# A helical minibinder against a MerR family regulator

The target is a MerR family transcriptional regulator from a Hyphomicrobiaceae bacterium, possibly a single domain of it. Its site is a leucine-rich helical surface, with an adjoining loop and several charged side chains. All structures here are predicted, and every outcome is computed from them rather than measured.

Target: MADASADKNEVEVLEGARECTLEELCVACQVEADWVAELVEHGALEPVGGSRVEWRFRSLTFTSVAKAKRLQRDLGLNVPGIALALDLLEQIDALQIRLKTYENNVRIRRLPL

Starting binder, three helices in 63 residues: MSERELEEILSEILRLAAEGRPEEAREKLRAFLRANGQPDEEYQAAARKVKAEFREELEELRQ

Here is the predicted structure of the unmutated complex.
Amino acid sequence: MADASADKNEVEVLEGARECTLEELCVACQVEADWVAELVEHGALEPVGGSRVEWRFRSLTFTSVAKAKRLQRDLGLNVPGIALALDLLEQIDALQIRLKTYENNVRIRRLPL
Amino acid sequence: MSERELEEILSEILRLAAEGRPEEAREKLRAFLRANGQPDEEYQAAARKVKAEFREELEELRQ
């Protein structure tokens, strides 16, 4: 029989209750704290809080860190380069989503009532 | 590479995405990063300028 109690916490990773500290992020993503701090300094990650001790990272940060690790491994980018790449990839994704939303809205508005 | 040339390349990448060609935009970005080695903080300034220009353009469309 499956133990459902332990799995429940992992399923709720999308809520604010899953905010994590710098230490927790580093353990979960297998990265160094100084490297994460450099990413924050260059704007690649935007935690809530004014200092390293106060930082809280949202669950979507794990995806950004995974992308940063792949960019460093695959392209050999330094931290400024990773920050640039992440920012531009996010803008490409945002434009793609906005264009799909616009196309849907135009299609809907042209439908006969 | 000059700052102007960098801004033109970054602007073209975002323009491809805005034209509904995001895969071409991603390919061009990866090729640019691969060819230019280790981008530094100068590239961040260019990216911010290009992003700001696109933000203004998007706001005009909202009207």
């Amino acid at each position: 029989m499956a133990d459902a109690s332990a799995d429940k916490n992992e399923v709720e990773v999308l809520e604010g209750a899953r905010e994590c500290t710098l230490e927790e992020l580093c353990v979960a993503c297998q990265v160094e704290a100084d490297w994460v701090a450099e990413l924050v300094e260059h704007g690649a990650l935007e935690p809530v809080g004014g200092s390293r001790v106060e930082w809280r990272f949202r669950s979507l940060t794990f995806t950004s860190v995974a992308k940063a690790k792949r960019l460093q491994r695959d392209l050999g980018l330094n931290v400024p380069g990773i920050a640039l790449a992440l920012d531009l990839l996010e803008q490409i994704d945002a434009l793609q989503i906005r264009l799909k939303t616009y196309e849907n809205n135009v299609r809907i508005r042209r439908l006969p009532l | 590479m000059s700052e102007r040339e960098l801004e033109e390349i970054l602007s073209e990448i975002l323009r491809l995405a805005a034209e509904g060609r995001p895969e071409e935009a991603r390919e061009k970005l990866r090729a640019f990063l691969r060819a230019n080695g280790q981008p530094d903080e100068e590239y961040q300034a260019a990216a911010r300028k290009v992003k700001a220009e696109f933000r203004e353009e998007l706001e005009e469309l909202r009207q």

Each round makes swaps in the template, the best binder so far. Swapped residues always belong to the binder.

## The rim around target R98 and Q96

Round 1 combines E19G in helix 1 with E59D in helix 3. E19 grazes target L99, and E59 has no steady partner. The modelled interface improves, and both swaps enter the template. G19 still grazes L99, while D59 just reaches target R98. An acid suits that neighbor, but such faint contacts explain little.

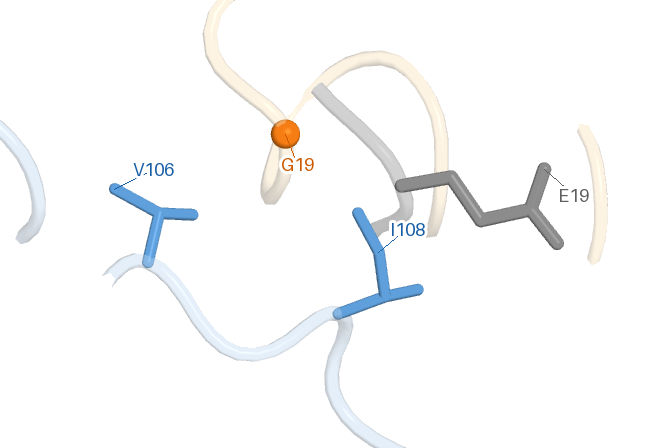
E19G with target V106 and I108; in close-ups the old side chain is gray, the new one orange and the target's residues blue. Here and below, any dashes link polar atoms that lie close in one sampled model; a bond that most other predictions lack is treated as absent in the text.

Round 2 makes P22A and R62E. P22, in helix 2, rests on target Q96, while R62, in helix 3, lies against the like-charged target R98. Predicted affinity rises, and both are kept. A22 still meets Q96, and E62 forms a salt bridge with R98. Turning repulsion into attraction is the likely gain, though the alanine may contribute.

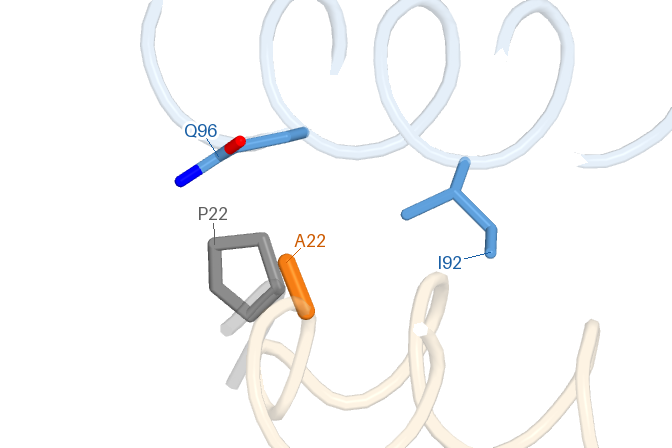
P22A beside target I92 and Q96.

## Helix 1 and target L95

Round 3 pairs A17V with R55F. A17 nestles against target I92 and L95; R55, in helix 3, has no lasting contact. The variant is expected to be a much weaker binder and is dropped. It has no reliable placement on the target. Branched valine may crowd a space sized for alanine, though R55F could also be responsible.

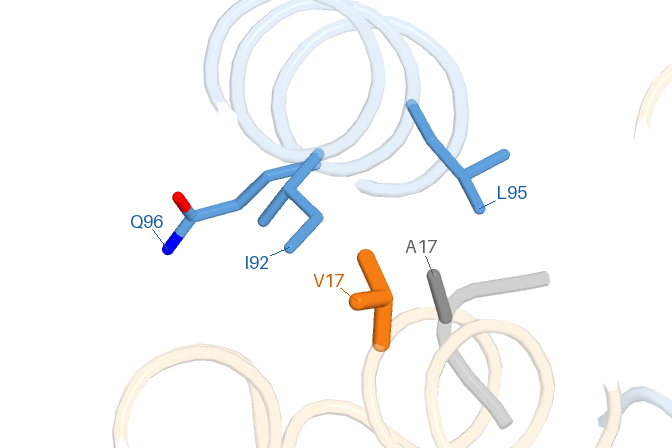
A17V with target I92, L95 and Q96.

Round 4 brings L14E, G19Y and E41T. L14 leans on target L95, G19 brushes target L99, and E41, in helix 3, has no steady partner. These swaps are predicted to diminish binding sharply, so the template stands. No convincing complex emerges. A carboxylate against leucine is a plausible culprit, since charge is costly to bury.

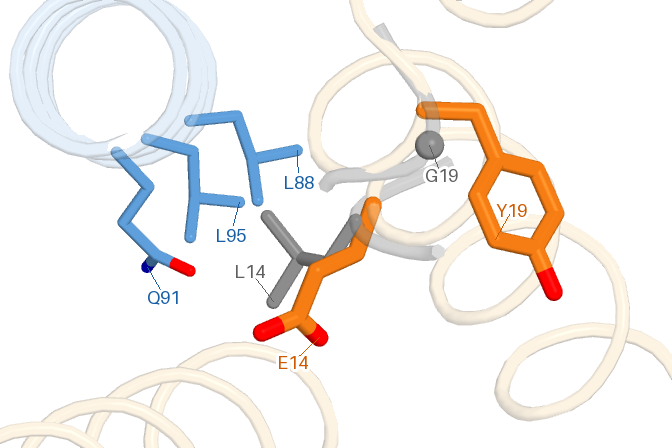
L14E and G19Y with target L88, Q91 and L95.

## Helix 2 and the loop beside target L75

Round 5 tries R34F and E62T. R34 lies along target L75, and E62 holds the salt bridge to target R98. Predicted affinity falls steeply, and neither is kept. The binder's position becomes uncertain. Threonine gives up the charge pairing, and a rigid ring may fit L75 less well than a flexible arginine.

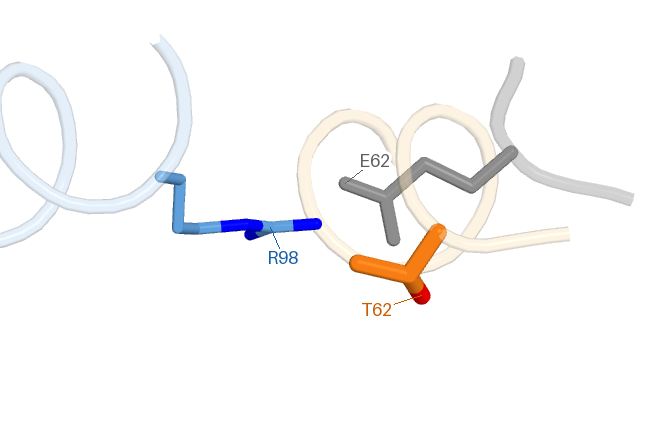
E62T near target R98, with the variant laid onto the earlier design's pose.

Round 6 makes L10I and L33Q. L10, in helix 1, skims target L88, while L33 sits among target L75, L77 and A85. The pair is expected to hurt badly and is discarded. No trustworthy binding mode remains. Placing a polar amide in that hydrophobic cluster seems more disruptive than exchanging leucine for its isomer.

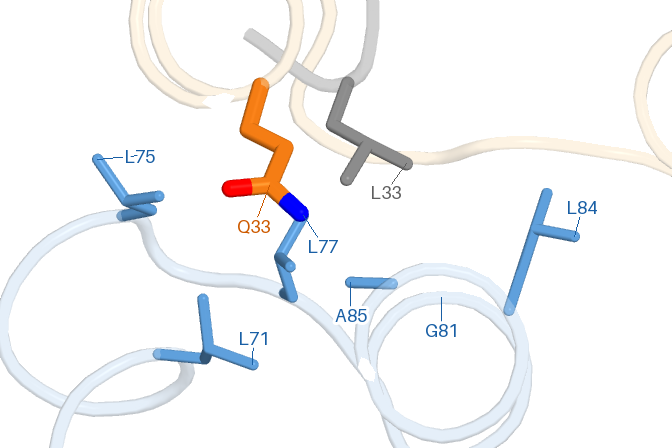
L33Q among target L71, L75, L77, G81, L84 and A85.

Round 7 introduces G37P in the loop, with Y43Q and Q44V in helix 3. G37 grazes target L77. Y43 and Q44 both contact target L84, and Q44 hydrogen-bonds to the backbone of target P80. The set is predicted to boost binding and joins the template.

P37 now presses on L77 and makes a backbone-to-backbone hydrogen bond with target N78. V44 rests on P80, Q43 loses contact, and binder A47 meets L84. Binder R48 gains a salt bridge to target D87 and a hydrogen bond to the backbone of target H42, while binder Q38 loses its bonds to the target backbone. Proline may stiffen the loop usefully, but the credit cannot be divided.

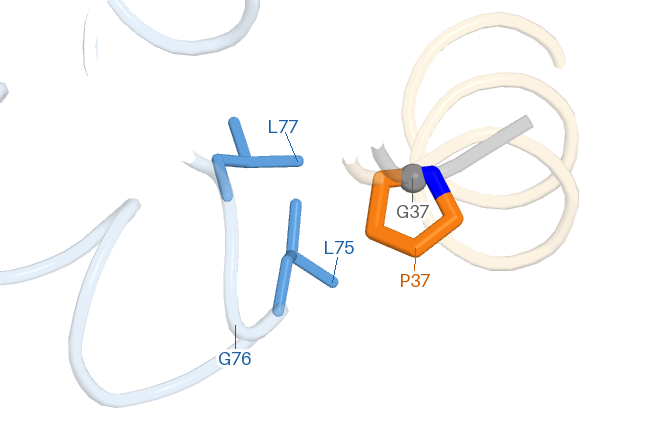
G37P with target L75, G76 and L77.

Round 8 tests P39L and A47S. P39, in the loop, touches target G81, and A47 touches target L84. Predicted affinity holds roughly level, so the template stays. L39 contacts both residues and bonds through its backbone to target N78. S47 retains L84, but the bridge from binder R48 to target D87 disappears. Gains and losses may cancel.

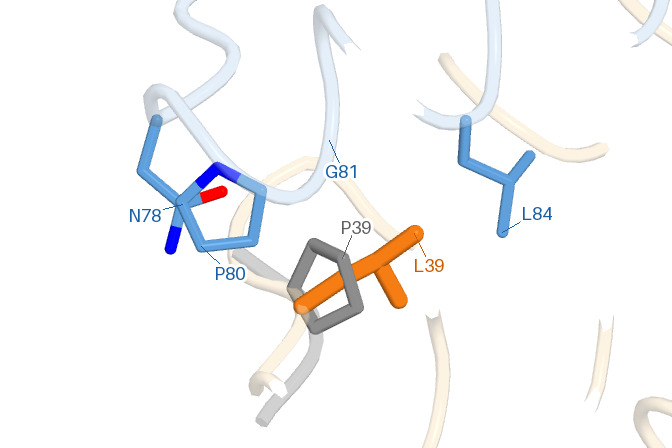
P39L with target N78, P80, G81 and L84.

Round 9 combines A25I, P37Y and R48F. A25, in helix 2, abuts target I92; P37 engages target L77 and N78; R48 holds target H42 and D87. The modelled interface deteriorates severely, and all three are rejected. With no dependable complex to inspect, crowding at I92, a looser loop and lost polar bonds are all possible causes.

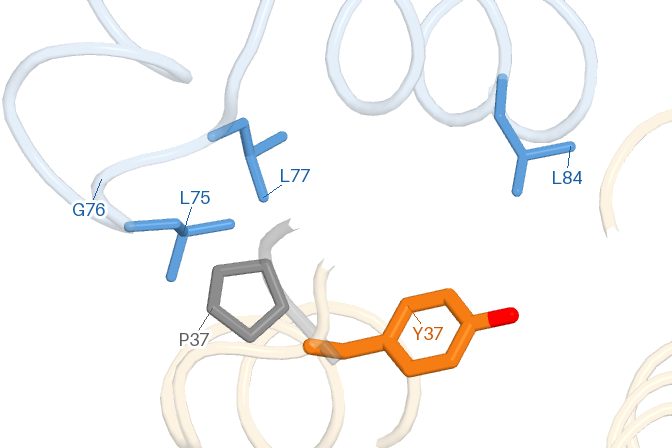
P37Y near target L75, G76, L77 and L84, with the variant laid onto the earlier design's pose.

Round 10 makes L10E, R26N and L33S. L10 skims target L88, and L33 contacts target L75 and A85. R26, in helix 2, lies on target I92, pairs with D93 and hydrogen-bonds to Q96. A far weaker binder is expected, and the template is retained. The variant finds no credible docking position. Short, neutral asparagine probably cannot replace arginine's reach and charge, and position 33 again loses its hydrophobic side chain.

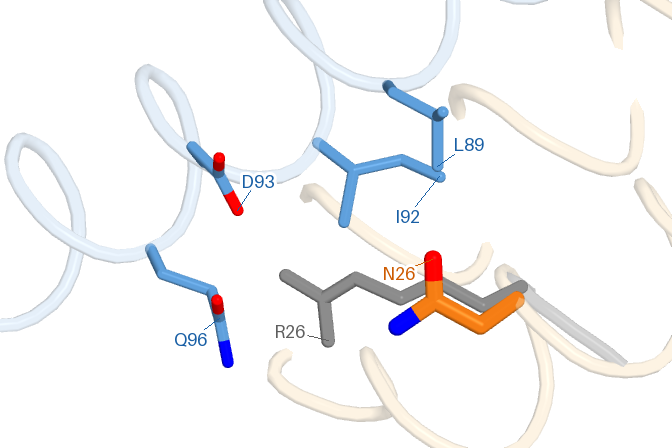
R26N with target L89, I92, D93 and Q96.

## Helix 3 along target L84 and L95

Round 11 pairs A47S with F54V. A47 contacts target L84, and F54 contacts target L95. Little change in binding is predicted, and neither is adopted. S47 only brushes L84, V54 loses L95, and binder R48 releases target H42 and D87. Binder P39 and E62 pick up target L84 and Y102, respectively, perhaps compensating. The ring at 54 appears dispensable here.

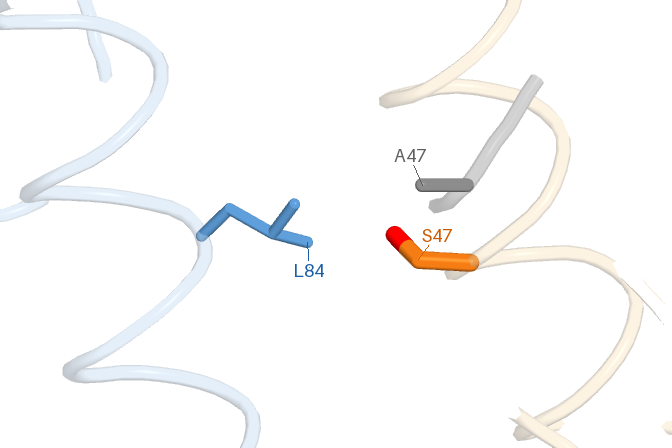
A47S beside target L84.

Round 12 tries F54R, L58Y and E62I. F54 meets target L95, L58 rests on target R98, and E62 pairs with that arginine. The combination is expected to hurt and is set aside. R54 has no steady contact, Y58 shifts to L95, and I62 touches R98 without a salt bridge. Losing the acid is a likely cost, consistent with rounds 2 and 5.

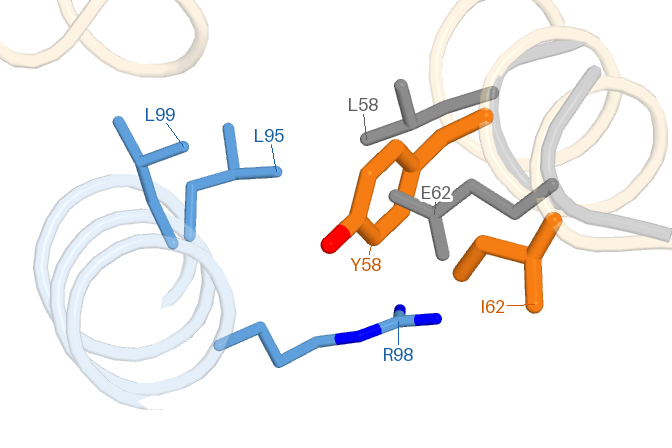
L58Y and E62I with target L95, R98 and L99.

## The edges near target L88 and H42

Round 13 makes L10V and A46I. L10 skims target L88, while A46, in helix 3, has no steady target contact. A stronger binder is expected, and it becomes the template. Neither position gains a contact. Elsewhere, binder L33 regains target L77, binder P39 bonds through its backbone to target N78, and binder E41 hydrogen-bonds to target H42. The benefit may come indirectly, from repacking between the binder's helices.

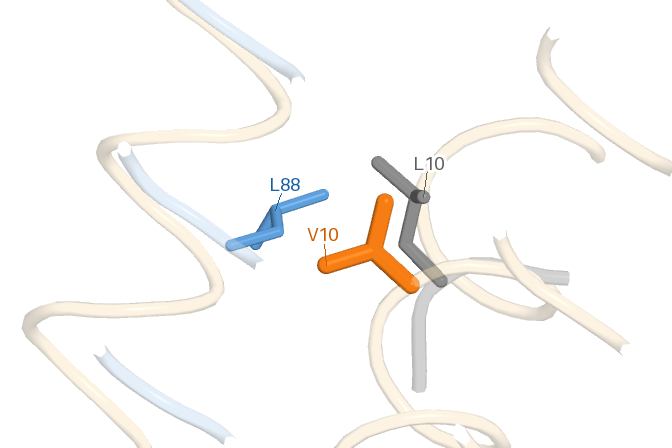
L10V beside target L88.

Round 14 combines D40T with A47S. D40, in the loop, lacks a steady partner, and A47 touches target L84. The modelled interface is about as good as before, and the template stays. T40 remains unengaged, S47 keeps L84, and binder V10 settles onto target L88. The R48 bridge to target D87 vanishes, as in both earlier A47S variants, suggesting it is not essential.

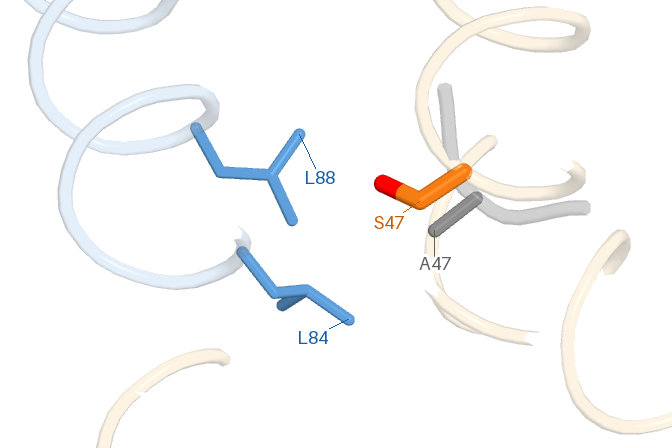
A47S with target L84 and L88.

Round 15 tests E27R and E41A. E27, in helix 2, has no lasting contact, while E41 hydrogen-bonds to target H42. Predicted affinity scarcely moves, so neither is carried forward. Neither new residue engages the target. The lost hydrogen bond probably adds little, since water can substitute at an interface's edge.

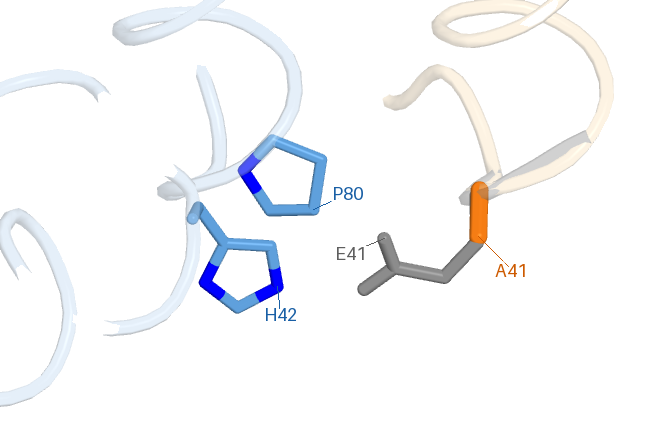
E41A with target H42 and P80.

Round 16 makes R15F, A31E and A52E, one in each helix, at positions without steady target contacts. They are expected neither to help nor to hurt appreciably, and the template is unchanged. The new side chains also stay clear of the target, which likely explains the tolerance.

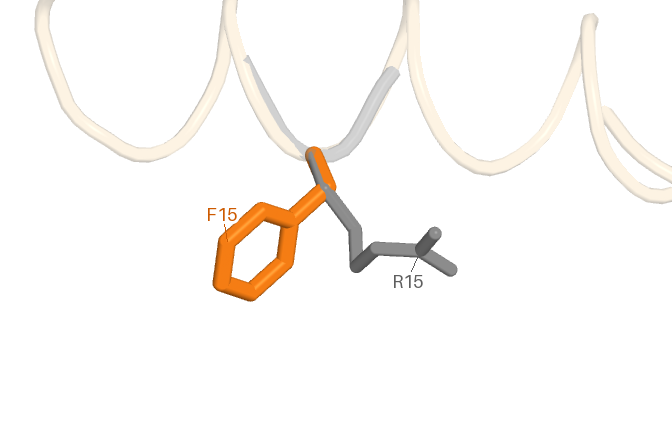
R15F, with no target residue close enough to be drawn.

## What the target wants

The best design comes from round 13 and carries L10V, E19G, P22A, G37P, Y43Q, Q44V, A46I, E59D and R62E. Its interface is confidently modelled, and it is predicted to bind far better than the starting design.

Best design: MSERELEEIVSEILRLAAGGRAEEAREKLRAFLRANPQPDEEQVAIARKVKAEFREELDELEQ

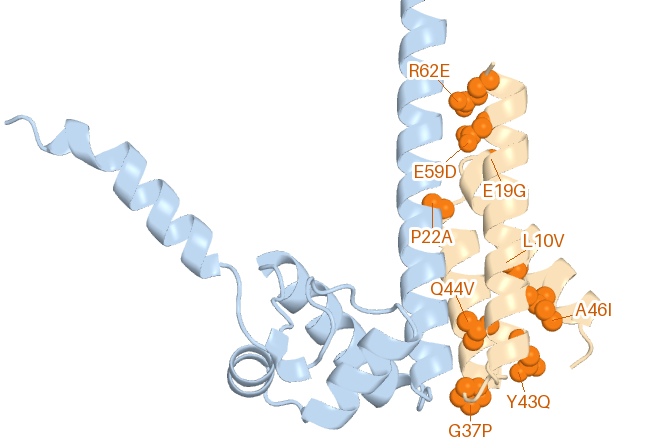
The whole final complex, target pale blue and binder pale orange, with side chains that differ from the start as orange spheres.

The predictions favor a hydrophobic center, though swaps made in groups leave individual contributions uncertain. Binder L33 covers target L75, L77 and A85, while binder I13, L14 and L29 cover the stretch from target L88 to L95. Small alanines at 17 and 25 fit against target I92. Binder P37 and V44 suit target L77 and P80, with backbone hydrogen bonds securing target N78.

Around this center, the predictions favor complementary charges: binder R26 for target D93, binder K51 for target D87, and acids at 59 and 62 for target R98. Positions 15, 27, 31, 40, 41 and 52 appear tolerant. The changes to avoid are polar residues at 14 or 33, added bulk at 17 or 25, and loss of the charge pairing at 26 or 62.